The target is the C2 PI3K-type domain of mouse phosphatidylinositol 3-kinase C2 domain-containing subunit gamma. Its site spans several β-strands and neighbouring loops, mixing charged, polar and hydrophobic side chains, and it faces an 82-residue minibinder. All structures and binding outcomes here are inferred by computation, not observed in experiments.

Target sequence: LQSHLSFTVCSLHNVPETWAHSYKAFSFSCWLTYAGKKLCQVKSCRPLPVTKSFSLLVNWNEIINFPLEIKSLPRESMLVIKLFGIDSATHSTNLLAWTCLPLFPRQESVLGSRLFSVTLQSEPPIEMIAPGVWDGSQPSPLTLQIDFP

Starting binder sequence: SSLEDFTAYLDTDPYSIKPDRIEFVLEDEDGNLFDIVYYTPGYLILFYDGDILRVVEGPEGLTQEEAVRRGKEAVLEYLAEQ

Structure prediction before any mutation:
């Protein structure tokens, strides 16, 4: 068990094609919160463009290190992650999606979860931005891949 | 407001320091805190309360002093637009 909270935000998957056209780069901010208060300074990543593989993704592989000992973290601590796009035309930043992830669900821990996937929320919902194909399939969820070593 | 109205607090925590960036907090005269990150390939990001307020593209390889000055300028510009 590591002494300080550290994890890698690996990649964002199933990026809607409309976002690939609208935004020249994507970044995120993340922080730990308890009872509505930030526990330490917000961490972020270098803005990166979407790339294409089998689907549209952003591949940050950003190691996030918080200067907090895991043993000192409240059990109700949440990891907040916000995804931002940098508008290609205006260069302004837009909040696109987010999640609040409990670090210790049911008195367990997300720590040690390799290849952890979390679905991000957006407004409007991802289903309206990237609707499913005609065959009735559901749209692929906007997913953030995290490695909790 | 001017550049001298901010106090800069550099992140020196060995668990959070990375060679590709300079992270710091700017405090204005009223005690408002703005988080700034300068990434070596030439991006400066201004944060407030978890939100990215501004991404400024700029020169690569800024020194600590230069990054702080540009961070103060970014905050002043943002505030002037409010």
């Amino acid at each position: 068990l590591q002494s300080h909270l550290s994890f890698t935000v690996c990649s964002l998957h199933n990026v809607p094609e409309t976002w690939a056209h609208s935004y020249k780069a994507f970044s995120f901010s993340c922080w730990l919160t308890y009872a509505g208060k930030k526990l330490c300074q917000v961490k972020s990543c270098r803005p990166l463009p979407v790339t294409k593989s089998f689907s549209l993704l952003v591949n940050w592989n950003e190691i996030i290190n918080f200067p907090l000992e895991i043993k000192s973290l409240p059990r109700e601590s949440m990891l907040v992650i916000k995804l931002f796009g940098i508008d290609s035309a205006t260069h302004s930043t837009n909040l696109l999606a987010w999640t609040c992830l409990p670090l210790f669900p049911r008195q367990e821990s997300v720590l040690g979860s390799r290849l952890f996937s979390v679905t991000l929320q957006s407004e409007p919902p991802i289903e309206m931005i990237a609707p499913g194909v005609w065959d009735g399939s559901q749209p692929s969820p906007l997913t953030l891949q995290i490695d909790f070593p | 407001s001017s550049l001298e109205d901010f106090t800069a607090y550099l992140d020196t925590d060995p668990y959070s320091i990375k060679p590709d960036r300079i992270e710091f907090v700017l405090e204005d005269e009223d005690g408002n805190l703005f988080d700034i990150v300068y990434y070596t390939p030439g991006y400066l990001i201004l944060f407030y309360d978890g939100d990215i307020l501004r991404v400024v593209e700029g020169p690569e390889g800024l020194t600590q002093e230069e990054a702080v000055r540009r961070g103060k300028e970014a905050v002043l510009e943002y505030l002037a637009e409010q």

Each variant is made from the running best, initially the starting binder, and compared with it.

## Variant 1

What does Asp11Thr/Ser16Glu/Ile45Met do to binding?

Prediction: It is probably deleterious. Binder residue 11 trades a salt bridge with target Lys43 for a hydrogen bond to target Gln41, Glu16 bonds to target Asn65, and Met45 still rests on target Pro47. Binder Glu23 and Asp49 also lose their salt bridges, which may outweigh the new contacts.

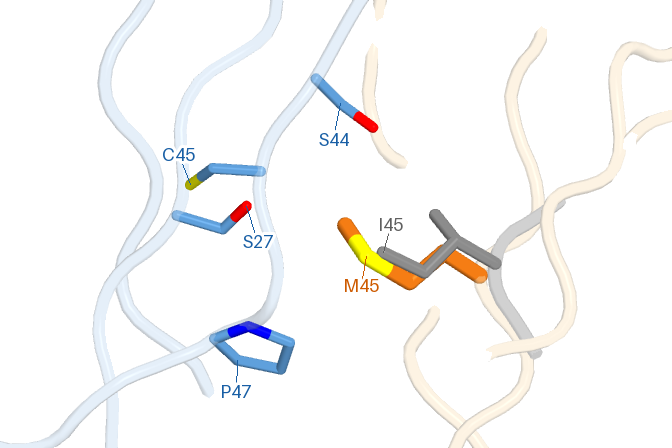
Ile45Met is shown near target Ser44 and Pro47, with the old side chain gray, the new one orange and target residues blue. These views use one predicted model apiece and draw its polar contacts as dashes; the text counts only contacts that most of the models share.

## Variant 2

How does Ser16Asn/Arg21Tyr/Tyr39Phe fare?

Prediction: This variant is expected to be a far weaker binder. Binder Asn16 gains contact with target Asn65, but Phe39 lacks tyrosine's hydrogen bonds to target Ser44 and Cys45. Neutral Tyr21 offers target Glu62 a hydrogen bond in place of a salt bridge. Losing that charge pair is a plausible cause, though the edits are not separated.

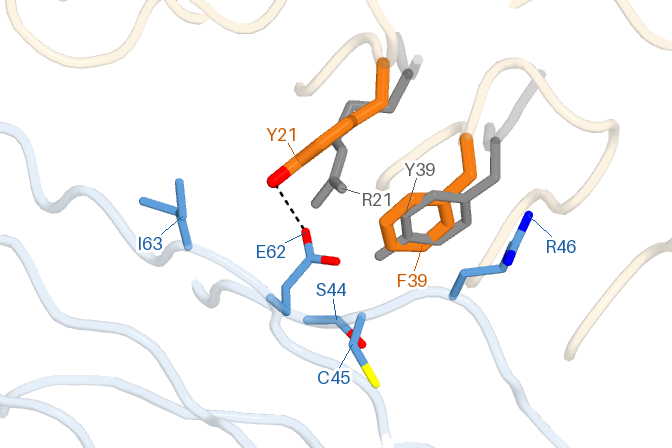
Tyr39Phe and Arg21Tyr appear with target Ser44, Cys45, Arg46 and Glu62.

## Variant 3

What follows from Tyr15Thr/Arg21Tyr/Phe24Asn?

Prediction: The edits are predicted to destabilize the complex severely. In the running best, binder Tyr15 lies against target His4, Arg21 pairs with target Glu62, and Phe24 grazes target Gln41. The variant cannot be placed reliably, so its contacts are unknown, but the loss of Arg21 is again a suspect.

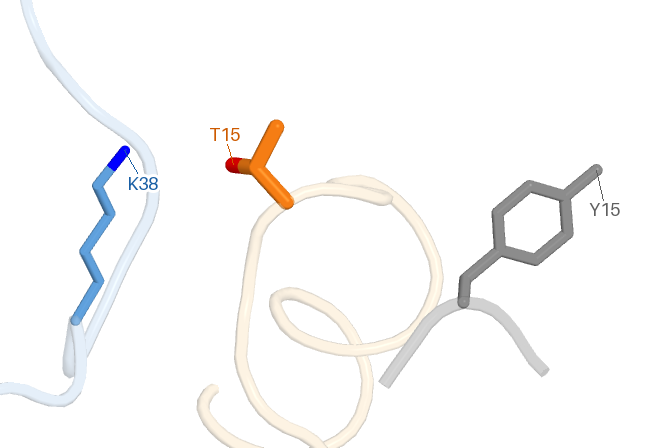
Tyr15Thr is drawn with target Lys38, the earlier binder superimposed on the new pose.

## Variant 4

What happens with Phe47Met alone?

Prediction: Predicted affinity is far higher. On the binder's fourth strand, Phe47 touches target Ser29, Val42 and Ser44, while Met47 keeps the latter two. Elsewhere, binder Phe24 gains a backbone hydrogen bond to target Gln41, Val25 packs against that same residue, and Ser16 reaches target Pro67. A flexible methionine may let the surfaces settle together better than a rigid ring does. This becomes the running best.

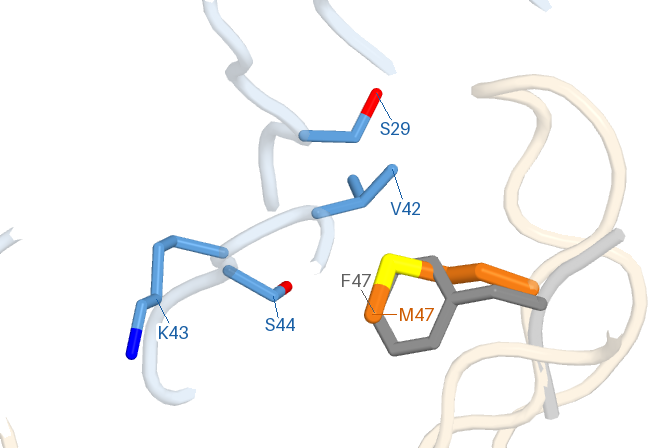
Phe47Met is shown beside target Ser29, Val42, Lys43 and Ser44.

## Variant 5

Which way does Asp11Asn/Tyr39Phe move binding?

Prediction: The pair is predicted to be slightly beneficial. Binder loop residue 11 gives up its salt bridge with target Lys43. On the third strand, Phe39 loses a hydrogen bond to the backbone of target Cys45 but keeps its ring against target Cys45 and Arg46. These contacts do not explain the gain. Both edits are carried forward.

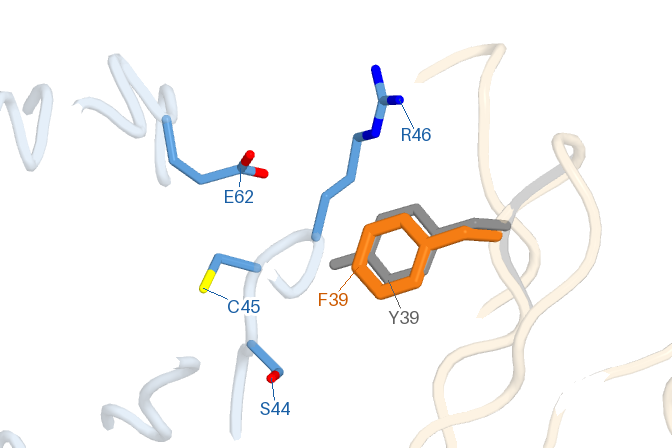
Tyr39Phe appears with target Ser44, Cys45, Arg46 and Glu62.

## Variant 6

What is the effect of Val25Gln/Phe39Tyr?

Prediction: The combination is predicted to be neutral. Binder Gln25 leans on target Gln41 as valine does, and Tyr39 restores the hydrogen bond to target Cys45. This suggests that the hydroxyl adds little, perhaps because it must shed water to make that bond. The running best is unchanged.

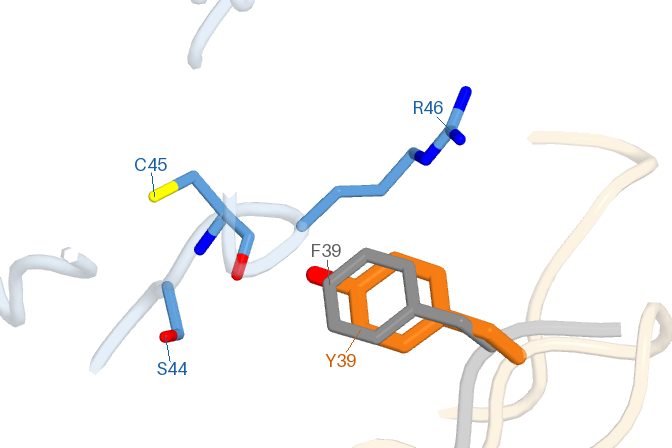
Phe39Tyr is shown with target Ser44, Cys45 and Arg46.

## Variant 7

How does the complex respond to Arg21Gln/Pro41Glu/Ile45Val?

Prediction: These edits are predicted to impair binding greatly. Beforehand, binder Arg21 pairs with target Glu62, Pro41 brushes target Arg46, and Ile45 sits on target Pro47. No dependable arrangement emerges afterwards. The result fits a need for positive charge at position 21, although that edit is not isolated.

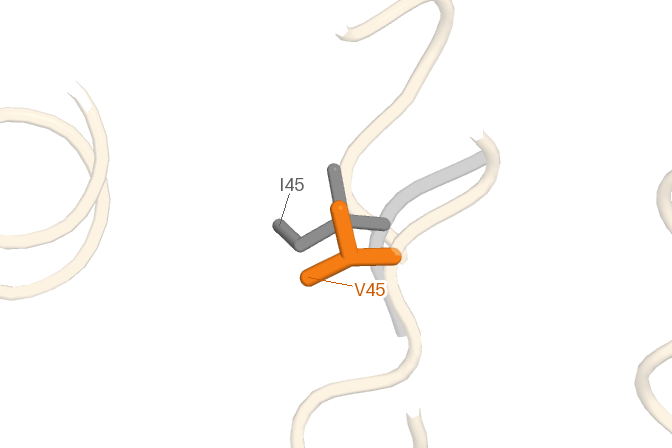
Ile45Val is shown with the earlier binder overlaid on the new pose.

## Variant 8

Where does Ile36Val/Pro41Glu/Leu53Val leave the design?

Prediction: It is expected to be a slightly stronger binder. Where proline makes only glancing contact, binder loop residue Glu41 packs against target Arg46 and forms a salt bridge with it. Val36 stays marginal to target Gln41, and Val53 loses a backbone hydrogen bond to target Thr93. The new charge pair could contribute, but the gain belongs to the three edits together. All enter the running best.

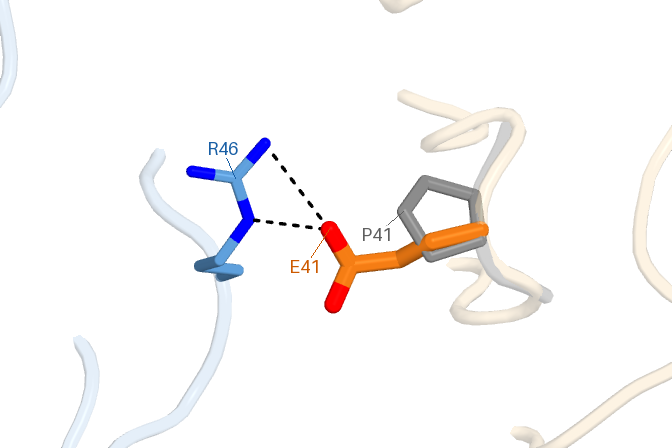
Pro41Glu is drawn next to target Arg46.

## Variant 9

What should we expect from Ser16Asp/Asp30Asn/Glu41Tyr?

Prediction: Predicted affinity is lower. Binder Tyr41 scarcely meets target Arg46, and Glu57 loses its salt bridge with target Lys24. Asp16 gains one with target Lys43 but leaves target Asn65 and Phe66, while residue 30 has no steady contact either way. The lost charge pairs may account for the decline.

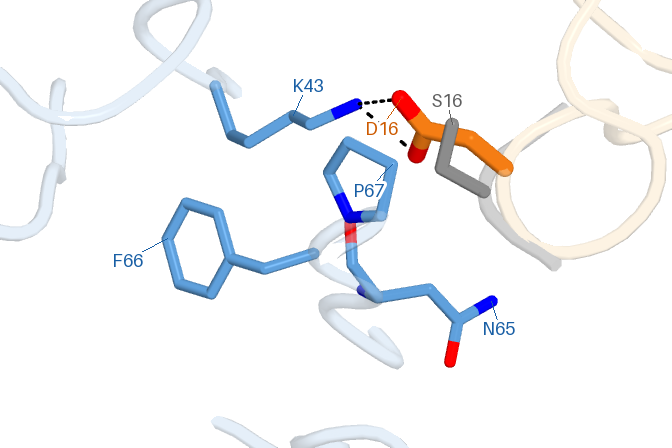
Ser16Asp appears among target Lys43, Asn65, Phe66 and Pro67.

## Variant 10

What does Ile45Val do by itself?

Prediction: Predicted affinity is about the same. Valine, one carbon smaller but still branched and hydrophobic, keeps the contact with target Pro47. Binder Asp35 loses its hydrogen bond to target Val42 at no evident cost. Ile45Val alone is therefore unlikely to explain variant 7. The running best keeps isoleucine.

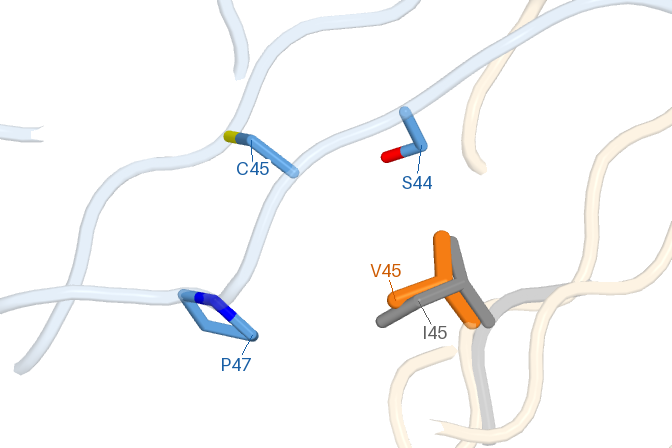
Ile45Val is shown with target Ser44, Cys45 and Pro47.

## Variant 11

How does Ile52His compare?

Prediction: This edit is predicted to be highly deleterious. On the binder's fifth strand, Ile52 nestles against target Ser27, Phe28, Phe84 and Thr93, and its backbone hydrogen-bonds to that threonine. With histidine, the binder's placement becomes uncertain. A flat, polar ring probably suits this partly hydrophobic patch poorly.

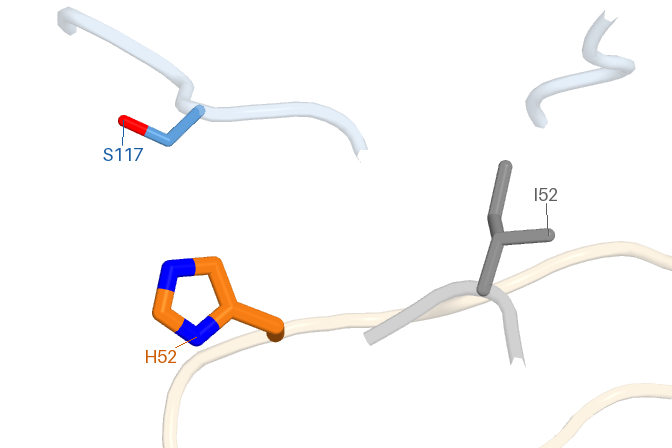
Ile52His is drawn with target Ser117, the earlier binder laid over the new pose.

## Variant 12

What comes of Lys18Asn/Ile45Val?

Prediction: The pair is predicted to leave binding essentially unchanged. Binder Asn18 loses lysine's salt bridge with target Glu62 and its hydrogen bond to the backbone of target Ile63, while Val45 stays on target Pro47. Lys18 may be dispensable because binder Arg21 also pairs with that glutamate. Neither edit is kept.

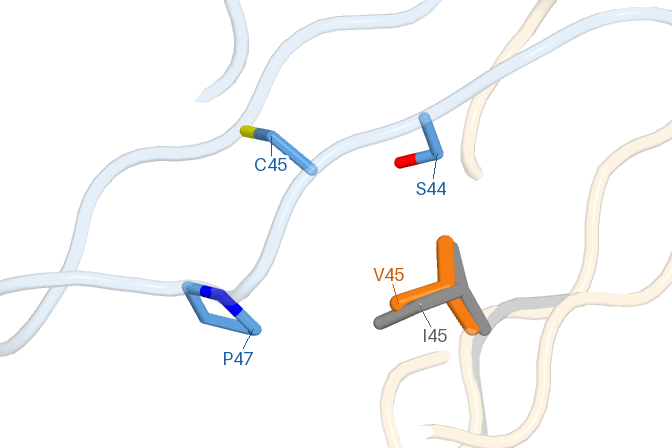
Ile45Val appears beside target Ser44, Cys45 and Pro47.

## Variant 13

How does the binder do with Ile45Gly/Gly50Trp/Ile52Trp?

Prediction: The set is predicted to destabilize the complex greatly. Binder Gly45 has no side chain to lay on target Pro47. Trp50 reaches new target residues, including Trp31 and Ile126, and Trp52 keeps target Phe84 and Thr93 while spreading to Ser44 and Pro47. Meanwhile, binder Asp13 and Ser16 leave target Pro67, and Val25 leaves target Gln41. The bulky rings may shift the binder, or glycine may weaken its strand.

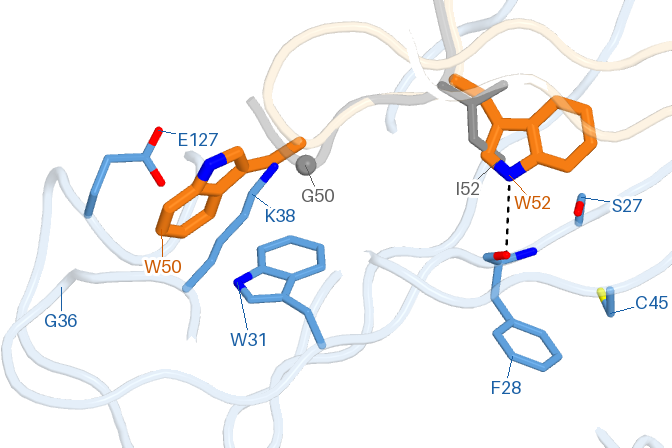
Ile52Trp and Gly50Trp are shown with target Ser27, Phe28, Trp31, Lys38 and Glu127.

## Variant 14

What about Tyr15Ala/Lys18Arg?

Prediction: This variant is expected to bind about as well as the running best. Binder Ala15 still touches target His4, and Arg18 reproduces lysine's contacts with target Glu62 and Ile63. Both loop positions seem tolerant, and the running best stands.

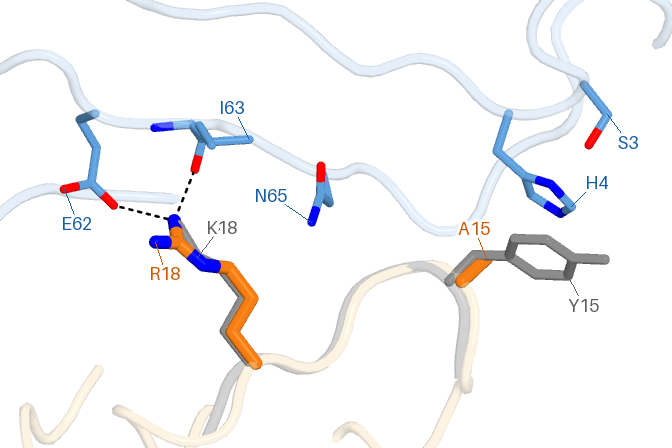
Lys18Arg and Tyr15Ala appear with target His4, Glu62 and Ile63.

## Variant 15

What results from Asp35His/Phe39Asp/Ile52Thr?

Prediction: Predicted affinity is far lower. Binder His35 loses contact with target Gln41 and the hydrogen bond to target Val42. Asp39 gains a salt bridge with target Arg46 but leaves target Cys45, and Thr52 no longer reaches target Ser27 or Phe28. Replacing two hydrophobic side chains with smaller polar ones is a plausible cause, though no single edit can be blamed.

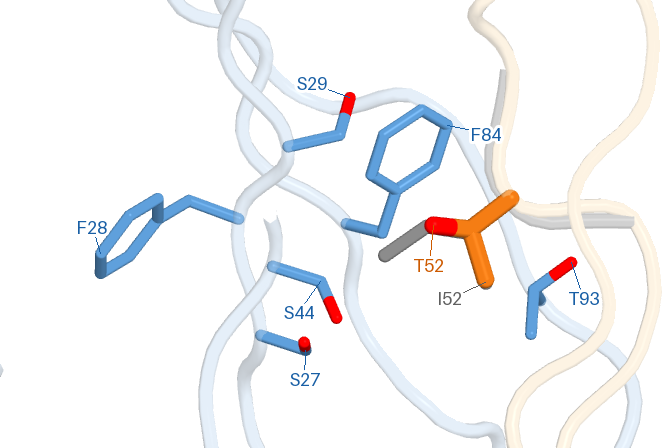
Ile52Thr is drawn among target Ser27, Phe28, Phe84 and Thr93.

## Variant 16

How does Glu23Asp/Asp35Phe affect the complex?

Prediction: The pair is predicted to impair binding severely. In the running best, binder Glu23 pairs with target Lys43, and Asp35 touches target Gln41 and hydrogen-bonds to the backbone of target Val42. The variant yields no trustworthy pose. The shorter Asp23 might not reach its partner, and a phenylalanine side chain cannot make that hydrogen bond.

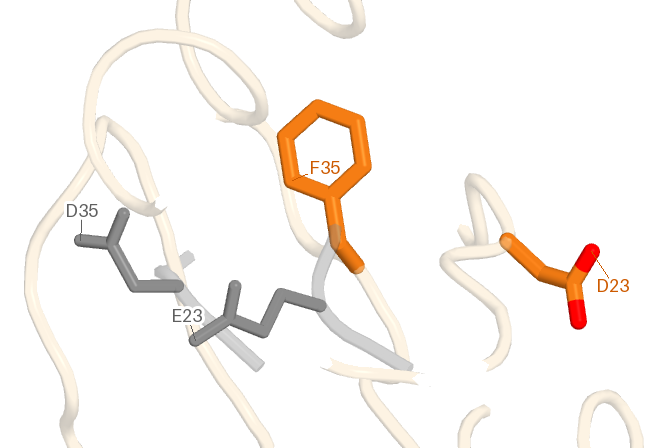
Asp35Phe and Glu23Asp are shown with the earlier binder superimposed on the new pose.

## What the target asks of a binder

The best design overall is variant 8, which carries Asp11Asn/Ile36Val/Tyr39Phe/Pro41Glu/Phe47Met/Leu53Val and is expected to be a far stronger binder than the start.

Final binder sequence: SSLEDFTAYLNTDPYSIKPDRIEFVLEDEDGNLFDVVYFTEGYLILMYDGDIVRVVEGPEGLTQEEAVRRGKEAVLEYLAEQ

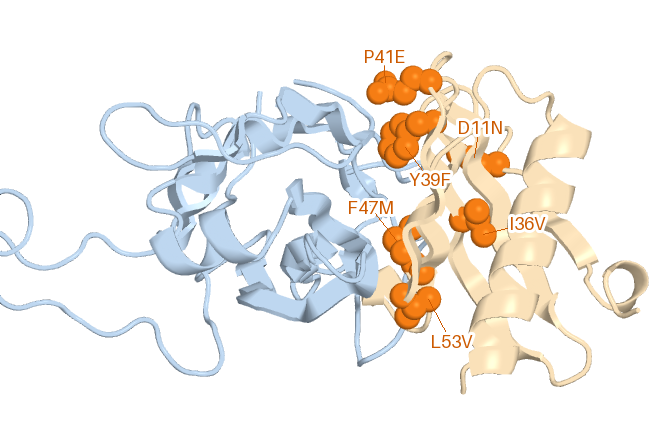
The whole final complex shows the target in pale blue and the binder in pale orange, with side chains that differ from the start as orange spheres.

The predictions favor hydrophobic side chains of the right shape along the binder's strands. The clearest evidence comes from single edits: methionine over phenylalanine at 47, against target Val42 and Ser44, and isoleucine over histidine at 52, against target Phe28 and Phe84. Either isoleucine or valine at 45 covers target Pro47. An aromatic ring at 39, with or without a hydroxyl, appears to suit target Cys45 and Arg46.

Around these, the predictions favor complementary polar groups, though this rests on combined edits: binder Arg21 for target Glu62, Glu23 for target Lys43, Glu41 for target Arg46, and Asp35 for the backbone of target Val42. Binder positions 15 and 18 allow more freedom.

The predictions disfavor polar side chains at 52, combinations that remove Arg21 or Asp35, and tryptophans at 50 and 52 together with glycine at 45, even though those rings touch more of the target.